Client: The target is a bacterial sulfotransferase domain-containing protein: MLKPITQDAVQDALSHVFYVTSWGYGADHWFAWFVKALNANPEIMAYLANEGSRPKYFPEERSRAQRPDLIKFTRFMADVGMTYTAIGDCYSYRPTMMHALLDAWPDIVRVVQLTRHPYAWLFFHVRWRTTNMRMLGGEGGPLDHEWIHGCDHELFKRLKLRRYEKEDIEIWTTYQGMWKMNDVASDSKMPIQQIPIEQVVTDRGVFCKIIDYITHGRIKYDERLLDLIYDWVWTPFRGEMKLRVLPQVLRAEWPDWKVEAFEKLVSQEAQDSFRQLGYKL

My starting design is an 88-residue minibinder: EEYDEDLYNFLEGALVSIANNEEKTFDFAYKLAEIITKYPEEEKEEIKKAAEALREKYKGKKSEDEEEKKENEIIAAALDIIVDEINK

Predicted complex (target, then binder):
């Protein structure tokens, strides 16, 4: 929005902007395909927000939502979206900017949250954090999350005293992941669409509904384009596609402590929200 | 730095996301530049500085993957287009 204008003109400009979000670490592979599928349409400009960031700026990708020139950046995005039929901020975690826009324009700004089966998500969340966390007490490490108090007091003490094994870090990260699953319920109360990524990658009708939603009905994918993007679901850029990661196989391998932790840490409301999305727990 | 970090990250994210399609990448660069030329001079300068910084990153970026190397060259070329068009 480059000039003082009516509310209708502001709403029209913002209707060209959409957001695609996730819970973070566990969805990286699927966002690459999804962004590529969006960009296969010449009328769409979609970008993966943390794509191409320098390694030393990974924490700063999260802080982008905390340092907005909200009017300036929103105008810029809307202008690009109006040059294309739609512009999408994908995989961006910009809660300040996104929430401010949703608060002001809840019927115009479109947000899709791509969800994943919690057992598969947890598997990747734990793998990513245990592979990429450098330091127990460093920023983003287990000790930064001591407010997840009471999950396992003795384990936390071992971590804090640096008297731990690799398995201790995996267990603590598992607790953190389970606590984070409760976001599915709180997020369901926002004016957004929560859509299982598993349905998107296997059902072109679900993809088309997303396109209809995020573009306000302005864009249709024809059958040739749909055939193309669904051929890409096995793209060579992503290592092995984990569509065959079977949540029930993962669940069957859970030791007793993990089963008990899930029932204790993941609220009934969150479990119901997953089931309403179609996930079998 | 003298440039807006959000603009830098947007440009990088956008170009990386489409660099496998050379035609779309260059089309994006020309369309973006057309929009930017209508902005106040101070804002154009901020965007130009971000584009120049990013261009230097991708000109110097090394890769042993031939596809990534080609994509990096396309990104650098798209940033050249953006800077050159803004200066017109």
């Amino acid at each position: 929005m480059l000039k003082p204008i009516t509310q209708d003109a502001v709403q029209d400009a913002l209707s060209h902007v959409f957001y695609v979000t996730s819970w973070g670490y566990g969805a990286d592979h699927w966002f690459a395909w999804f962004v590529k599928a969006l960009n296969a349409n010449p009328e769409i400009m979609a970008y993966l927000a943390n794509e191409g960031s320098r390694p030393k700026y990974f924490p700063e990708e999260r802080s982008r939502a905390q340092r907005p020139d909200l009017i300036k950046f929103t105008r810029f995005m809307a202008d690009v979206g109006m040059t294309y039929t739609a512009i999408g901020d994908c995989y961006s975690y910009r809660p300040t900017m996104m929430h401010a826009l949703l608060d002001a324009w809840p019927d115009i700004v479109r947000v899709v949250q791509l969800t994943r089966h919690p057992y598969a998500w947890l598997f990747f969340h734990v793998r990513w954090r245990t592979t990429n966390m450098r330091m127990l007490g460093g920023e983003g490490g287990p000790l930064d999350h001591e407010w997840i108090h009471g999950c396992d007091h003795e384990l936390f003490k071992r971590l804090k005293l640096r008297r731990y094994e690799k398995e201790d870090i995996e267990i603590w990260t598992t607790y953190q992941g389970m606590w984070k699953m409760n976001d599915v319920a709180s997020d369901s109360k926002m004016p957004i669409q929560q859509i299982p990524i598993e349905q998107v990658v296997t059902d072109r009708g679900v993809f088309c509904k997303i396109i209809d939603y995020i573009t306000h009905g302005r864009i249709k994918y024809d059958e040739r384009l749909l055939d193309l993007i669904y051929d890409w679901v096995w793209t060579p850029f992503r290592g092995e596609m984990k569509l065959r990661v079977l949540p029930q196989v993962l669940r069957a391998e859970w030791p007793d402590w993990k089963v008990e932790a899930f029932e204790k840490l993941v609220s009934q409301e969150a479990q119901d929200s997953f089931r309403q999305l179609g996930y079998k727990l | 730095e003298e440039y807006d970090e959000d603009l830098y990250n947007f440009l990088e994210g956008a170009l990386v996301s489409i660099a496998n399609n050379e035609e779309k990448t260059f089309d994006f660069a020309y369309k973006l530049a057309e929009i930017i030329t209508k902005y106040p001079e101070e804002e154009k300068e901020e965007i130009k500085k971000a584009a120049e910084a990013l261009r230097e990153k991708y000109k110097g970026k090394k890769s042993e993957d031939e596809e990534e190397k080609k994509e990096n060259e396309i990104i650098a070329a798209a940033l050249d287009i953006i800077v050159d068009e803004i200066n017109k």

Where does it sit?

Consultant: Mainly its first two helices lie across a hydrophobic patch formed by the target's Met45, Tyr47, Phe73, Phe76, Val80, Tyr84 and Ile87. Polar residues such as Asn39, Asp79 and Thr83 border it. All structures and binding outcomes here are computationally predicted, not measured.

Client: Compare each candidate with the incumbent, the best design so far. What about Phe10Tyr? The binder's Phe10, in helix 1, rests against the target's Tyr47, Phe73, Phe76 and Ile87.

Consultant: It ranks far worse, with no reliable binding pose. Tyrosine adds only a hydroxyl, but burying that group among hydrophobic side chains probably costs more than it returns.

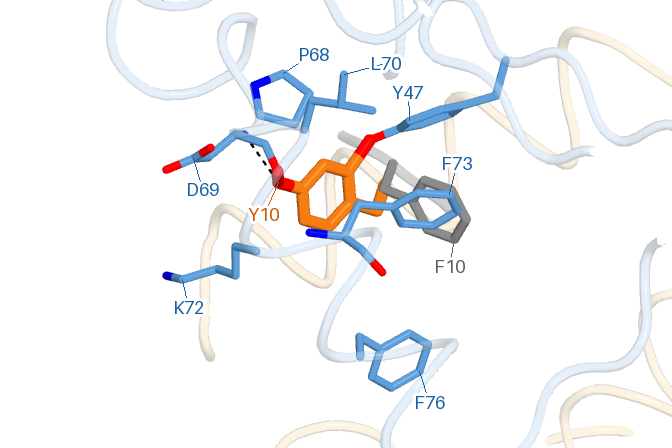
Phe10Tyr near the target's Tyr47, Phe73 and Phe76, with the old side chain gray, the new one orange and target residues blue. Dashes in these pictures mark polar contacts in a single prediction; the text counts only contacts that most of the models share.

Client: And Tyr58Phe, in helix 3? Tyr58 has no consistent contact with the target.

Consultant: The modelled interaction gets weaker, and the binder's placement becomes uncertain. The interface contacts don't explain this.

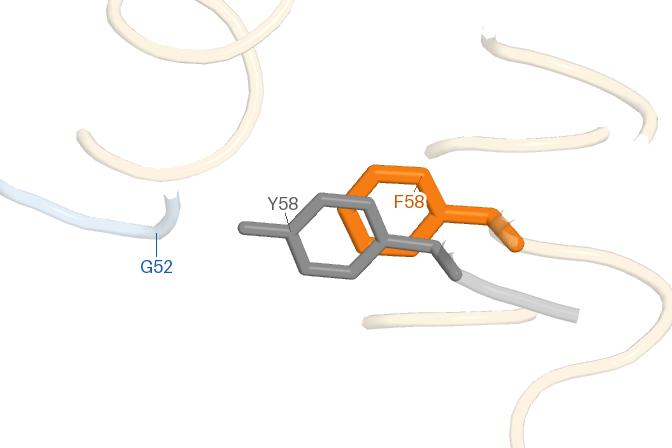
Tyr58Phe, shown with the target's Gly52.

Client: Back in helix 1, Leu7 leans on the target's Phe76. How does Leu7Phe fare?

Consultant: It ranks about level, so the starting design stays. The new ring meets the same Phe76 and finds no other partner, suggesting that either hydrophobic side chain serves here.

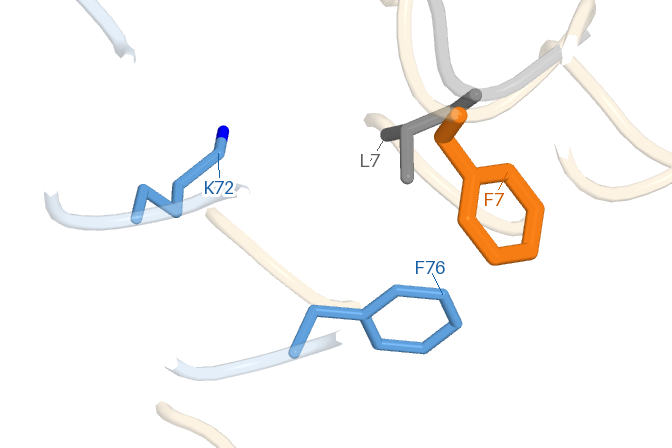
Leu7Phe beside the target's Lys72 and Phe76.

Client: What of Phe28Met? In helix 2, Phe28 lies against the target's Met45 and Tyr84.

Consultant: That is a much poorer predicted binder, without a dependable pose. Methionine is hydrophobic too, but its flexible chain probably cannot replace the broad, rigid face of a ring.

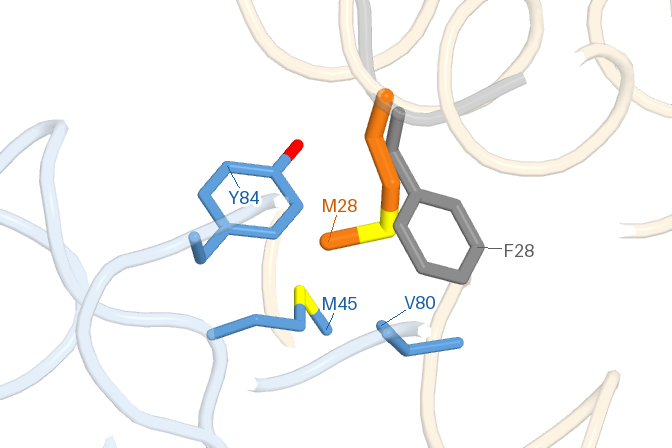
Phe28Met overlaid on the incumbent's pose, with the target's Met45, Val80 and Tyr84.

Client: The binder's loop residue Tyr39 touches the target's Leu2 and Phe76 and hydrogen-bonds to Asp79. What does Tyr39Lys do?

Consultant: It is expected to reduce affinity, and no clear pose emerges. Lysine could in principle pair with Asp79, but tyrosine supplies both a hydrogen bond and aromatic packing, and that combination seems to matter.

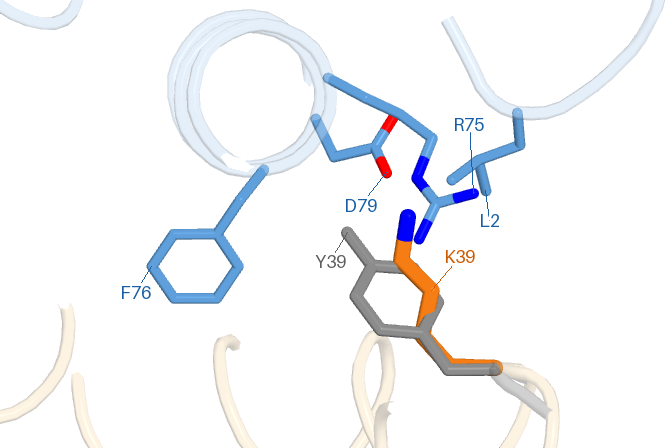
Tyr39Lys overlaid on the incumbent's pose, near the target's Leu2, Arg75, Phe76 and Asp79.

Client: Take Ala14Leu/Ser17Asn, both in helix 1. Ala14 just grazes the target's Met45 and Tyr47, while Ser17 sits against Tyr47 and hydrogen-bonds to the backbone of Leu48.

Consultant: The calculation strongly disfavors the pair and cannot place the binder with confidence. Both side chains grow where the helix runs close to the target, so crowding is plausible, though neither change can be singled out.

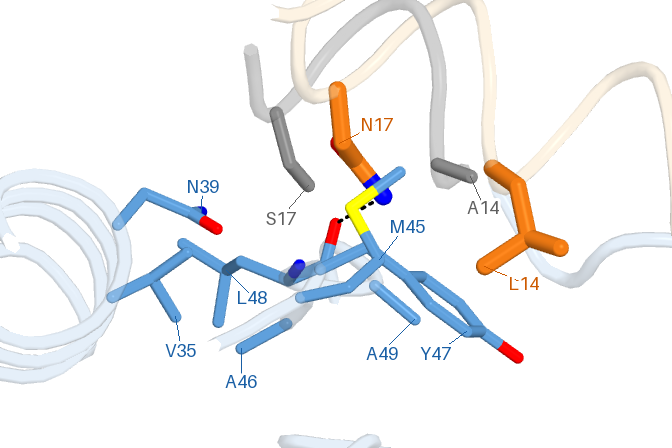
Ala14Leu/Ser17Asn near the target's Met45, Ala46, Tyr47 and Leu48.

Client: Suppose Ser17Leu comes alone, replacing that same serine by the target's Tyr47 and Leu48?

Consultant: The modelled interaction gets much weaker, again with no settled pose. Leucine cannot make the side-chain hydrogen bond to Leu48, and it probably puts too much bulk against the target's backbone.

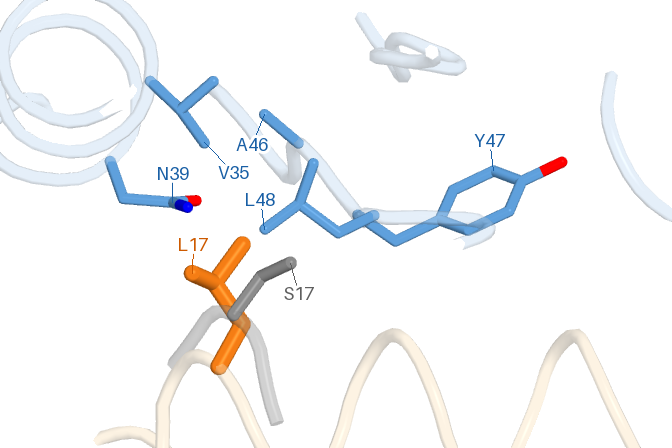
Ser17Leu with the target's Asn39, Ala46, Tyr47 and Leu48.

Client: How about Glu12Phe/Ile35Leu? Glu12, in helix 1, contacts the target's Gly52. Ile35, in helix 2, meets Asp79, Val80 and Thr83.

Consultant: This candidate ranks worse and lacks a trustworthy pose. A ring may suit the loop around Gly52 poorly, or leucine's different branching may fit badly against the target's helix. The pairing leaves that open.

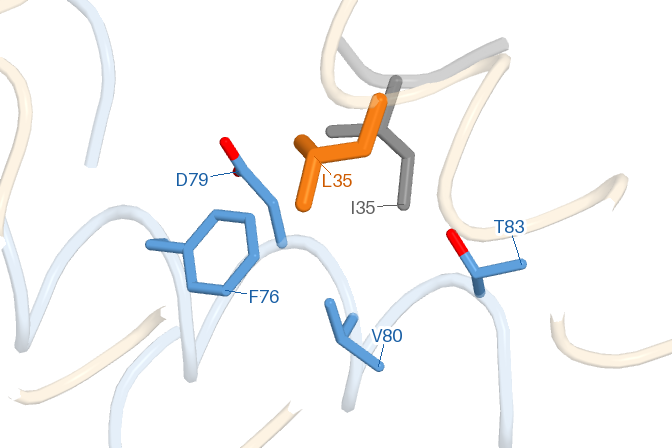
Ile35Leu overlaid on the incumbent's pose, with the target's Phe76, Asp79, Val80 and Thr83.

Client: And Ser17Thr/Ile35Val? These replace the serine at the target's Tyr47 and Leu48, and the isoleucine at its Asp79, Val80 and Thr83.

Consultant: Together they are expected to enhance affinity, and this becomes the incumbent. Thr17 keeps both the Tyr47 contact and the bond to the Leu48 backbone. The binder's Val35 now rests only on Asp79, and its Lys24 loses a hydrogen bond to the target's Asn39.

Threonine retains the hydroxyl that leucine and asparagine lack, and valine retains isoleucine's branching near the backbone. Either could matter, but neither is isolated, and the contacts show no obvious gain.

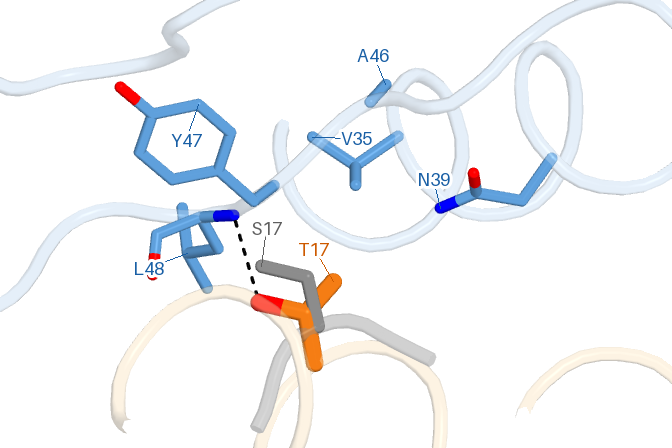
Ser17Thr beside the target's Ala46, Tyr47 and Leu48.

Client: With those two carried forward, what about Ile18Phe? Ile18, in helix 1, lies on the target's Met45.

Consultant: It is a far poorer predicted binder, and its position is unresolved. The space beside Met45 probably accommodates a branched aliphatic side chain but not a larger, rigid ring.

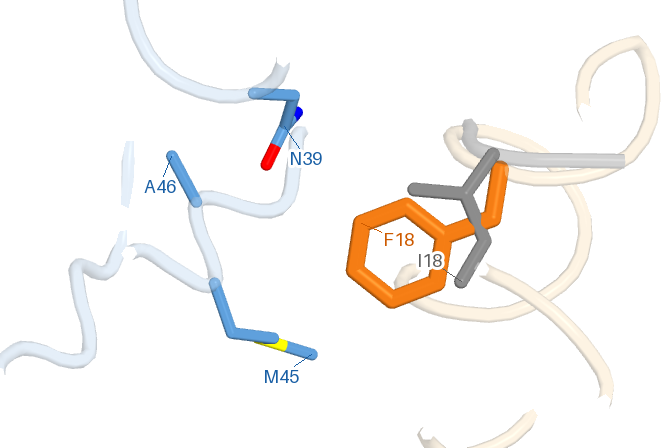
Ile18Phe near the target's Asn39, Met45 and Ala46.

Client: What does Phe10Tyr do on this incumbent? Phe10 still nestles among the target's Tyr47, Phe73, Phe76 and Ile87.

Consultant: It ranks far worse here too, though this time there is a pose to inspect. Tyr10 keeps the aromatic neighbors but trades Ile87 for Met77, and its hydroxyl shows no hydrogen bond to the target. Both results fit a pocket that prefers a wholly nonpolar ring.

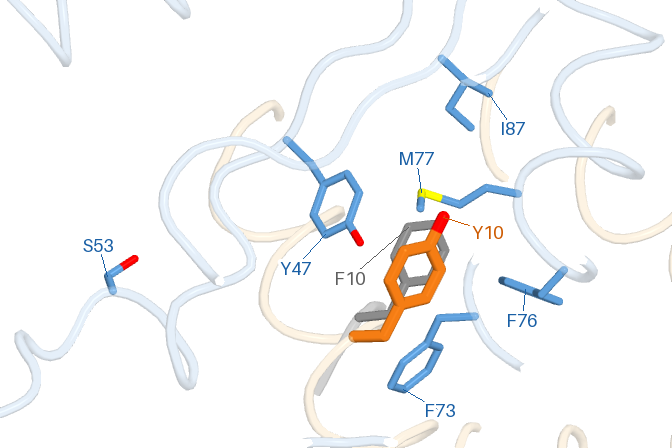
Phe10Tyr among the target's Tyr47, Phe73, Phe76, Met77 and Ile87.

Client: Consider Asn9His/Lys31Leu. Asn9, in helix 1, only brushes the target's Gly52 and Ser53. Lys31, in helix 2, lies along Thr83 and Tyr84.

Consultant: The pair is expected to reduce affinity sharply, and gives no convincing pose. Histidine may crowd the target's loop, or leucine may lack the reach and polar tip that suit this edge of the patch. Their effects cannot be separated.

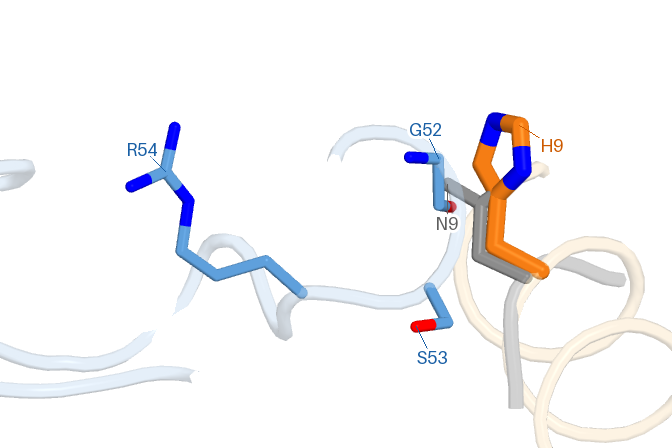
Asn9His overlaid on the incumbent's pose, beside the target's Gly52, Ser53 and Arg54.

Client: What about Lys24Arg, in helix 2? Lys24 touches the target's Asn39 and hydrogen-bonds to the backbone of Asn39, Asn41 and Ile44.

Consultant: The modelled interaction gets stronger, making this the incumbent. Arg24 keeps the backbone bonds to Asn39 and Ile44, gives up the one to Asn41, and bonds to the Asn39 side chain. Its broad guanidinium group probably spans these acceptors better than a single amino group. The binder's Asp6 also gains a hydrogen bond to the target's Tyr93, which may contribute.

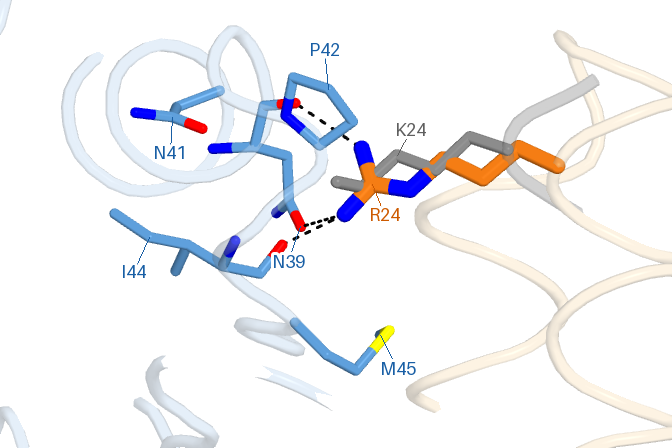
Lys24Arg with the target's Asn39, Asn41, Pro42, Ile44 and Met45.

Client: Keeping Arg24, how does Lys31Arg fare? In this incumbent, Lys31 contacts just the target's Thr83.

Consultant: The calculation favors it, so it is kept. Arg31 lies against both Thr83 and Tyr84 and hydrogen-bonds to the Thr83 backbone. Its long chain and flat, polar end likely let it pack and bond at once, which leucine could not do.

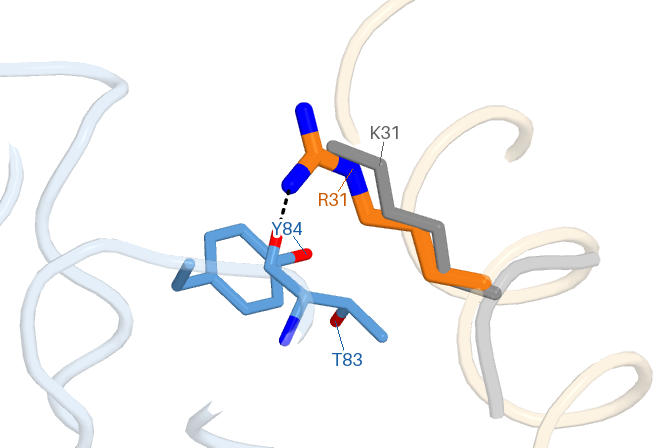
Lys31Arg beside the target's Thr83 and Tyr84.

Client: Which design comes out best overall?

Consultant: The one carrying Ser17Thr/Lys24Arg/Lys31Arg/Ile35Val. It ranks far better than the start, and its interface is predicted with confidence. Its sequence is: EEYDEDLYNFLEGALVTIANNEERTFDFAYRLAEVITKYPEEEKEEIKKAAEALREKYKGKKSEDEEEKKENEIIAAALDIIVDEINK

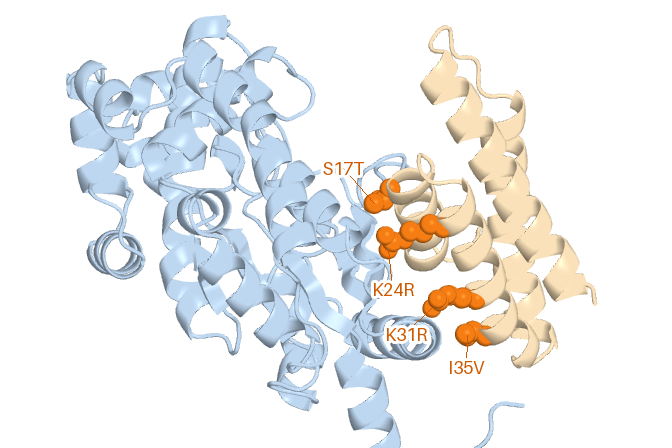
The final complex, with the target pale blue, the binder pale orange and side chains that differ from the start as orange spheres.

Client: So what does this target want from a binder?

Consultant: The predictions favor a closely fitted hydrophobic center. The binder's Phe10 fills the pocket by the target's Tyr47, Phe73 and Phe76, Phe28 covers Met45 and Tyr84, and Ile18 rests on Met45. Binder position 7 accepts leucine or phenylalanine against Phe76.

Around that center, they favor side chains that both pack and hydrogen-bond, often to the target's backbone. That means a small hydroxyl-bearing residue at binder position 17 for Leu48, arginine at 24 for Asn39 and Ile44, arginine at 31 for Thr83, and tyrosine at 39 for the Asp79 side chain. Valine at 35 is supported only together with Thr17.

On the binder, they argue against a hydroxyl at 10, leucine at 17, a ring at 18, and exchanging the rings at 28 and 39 for methionine and lysine. Tyr58 is also best left as it is, although it makes no steady contact with the target.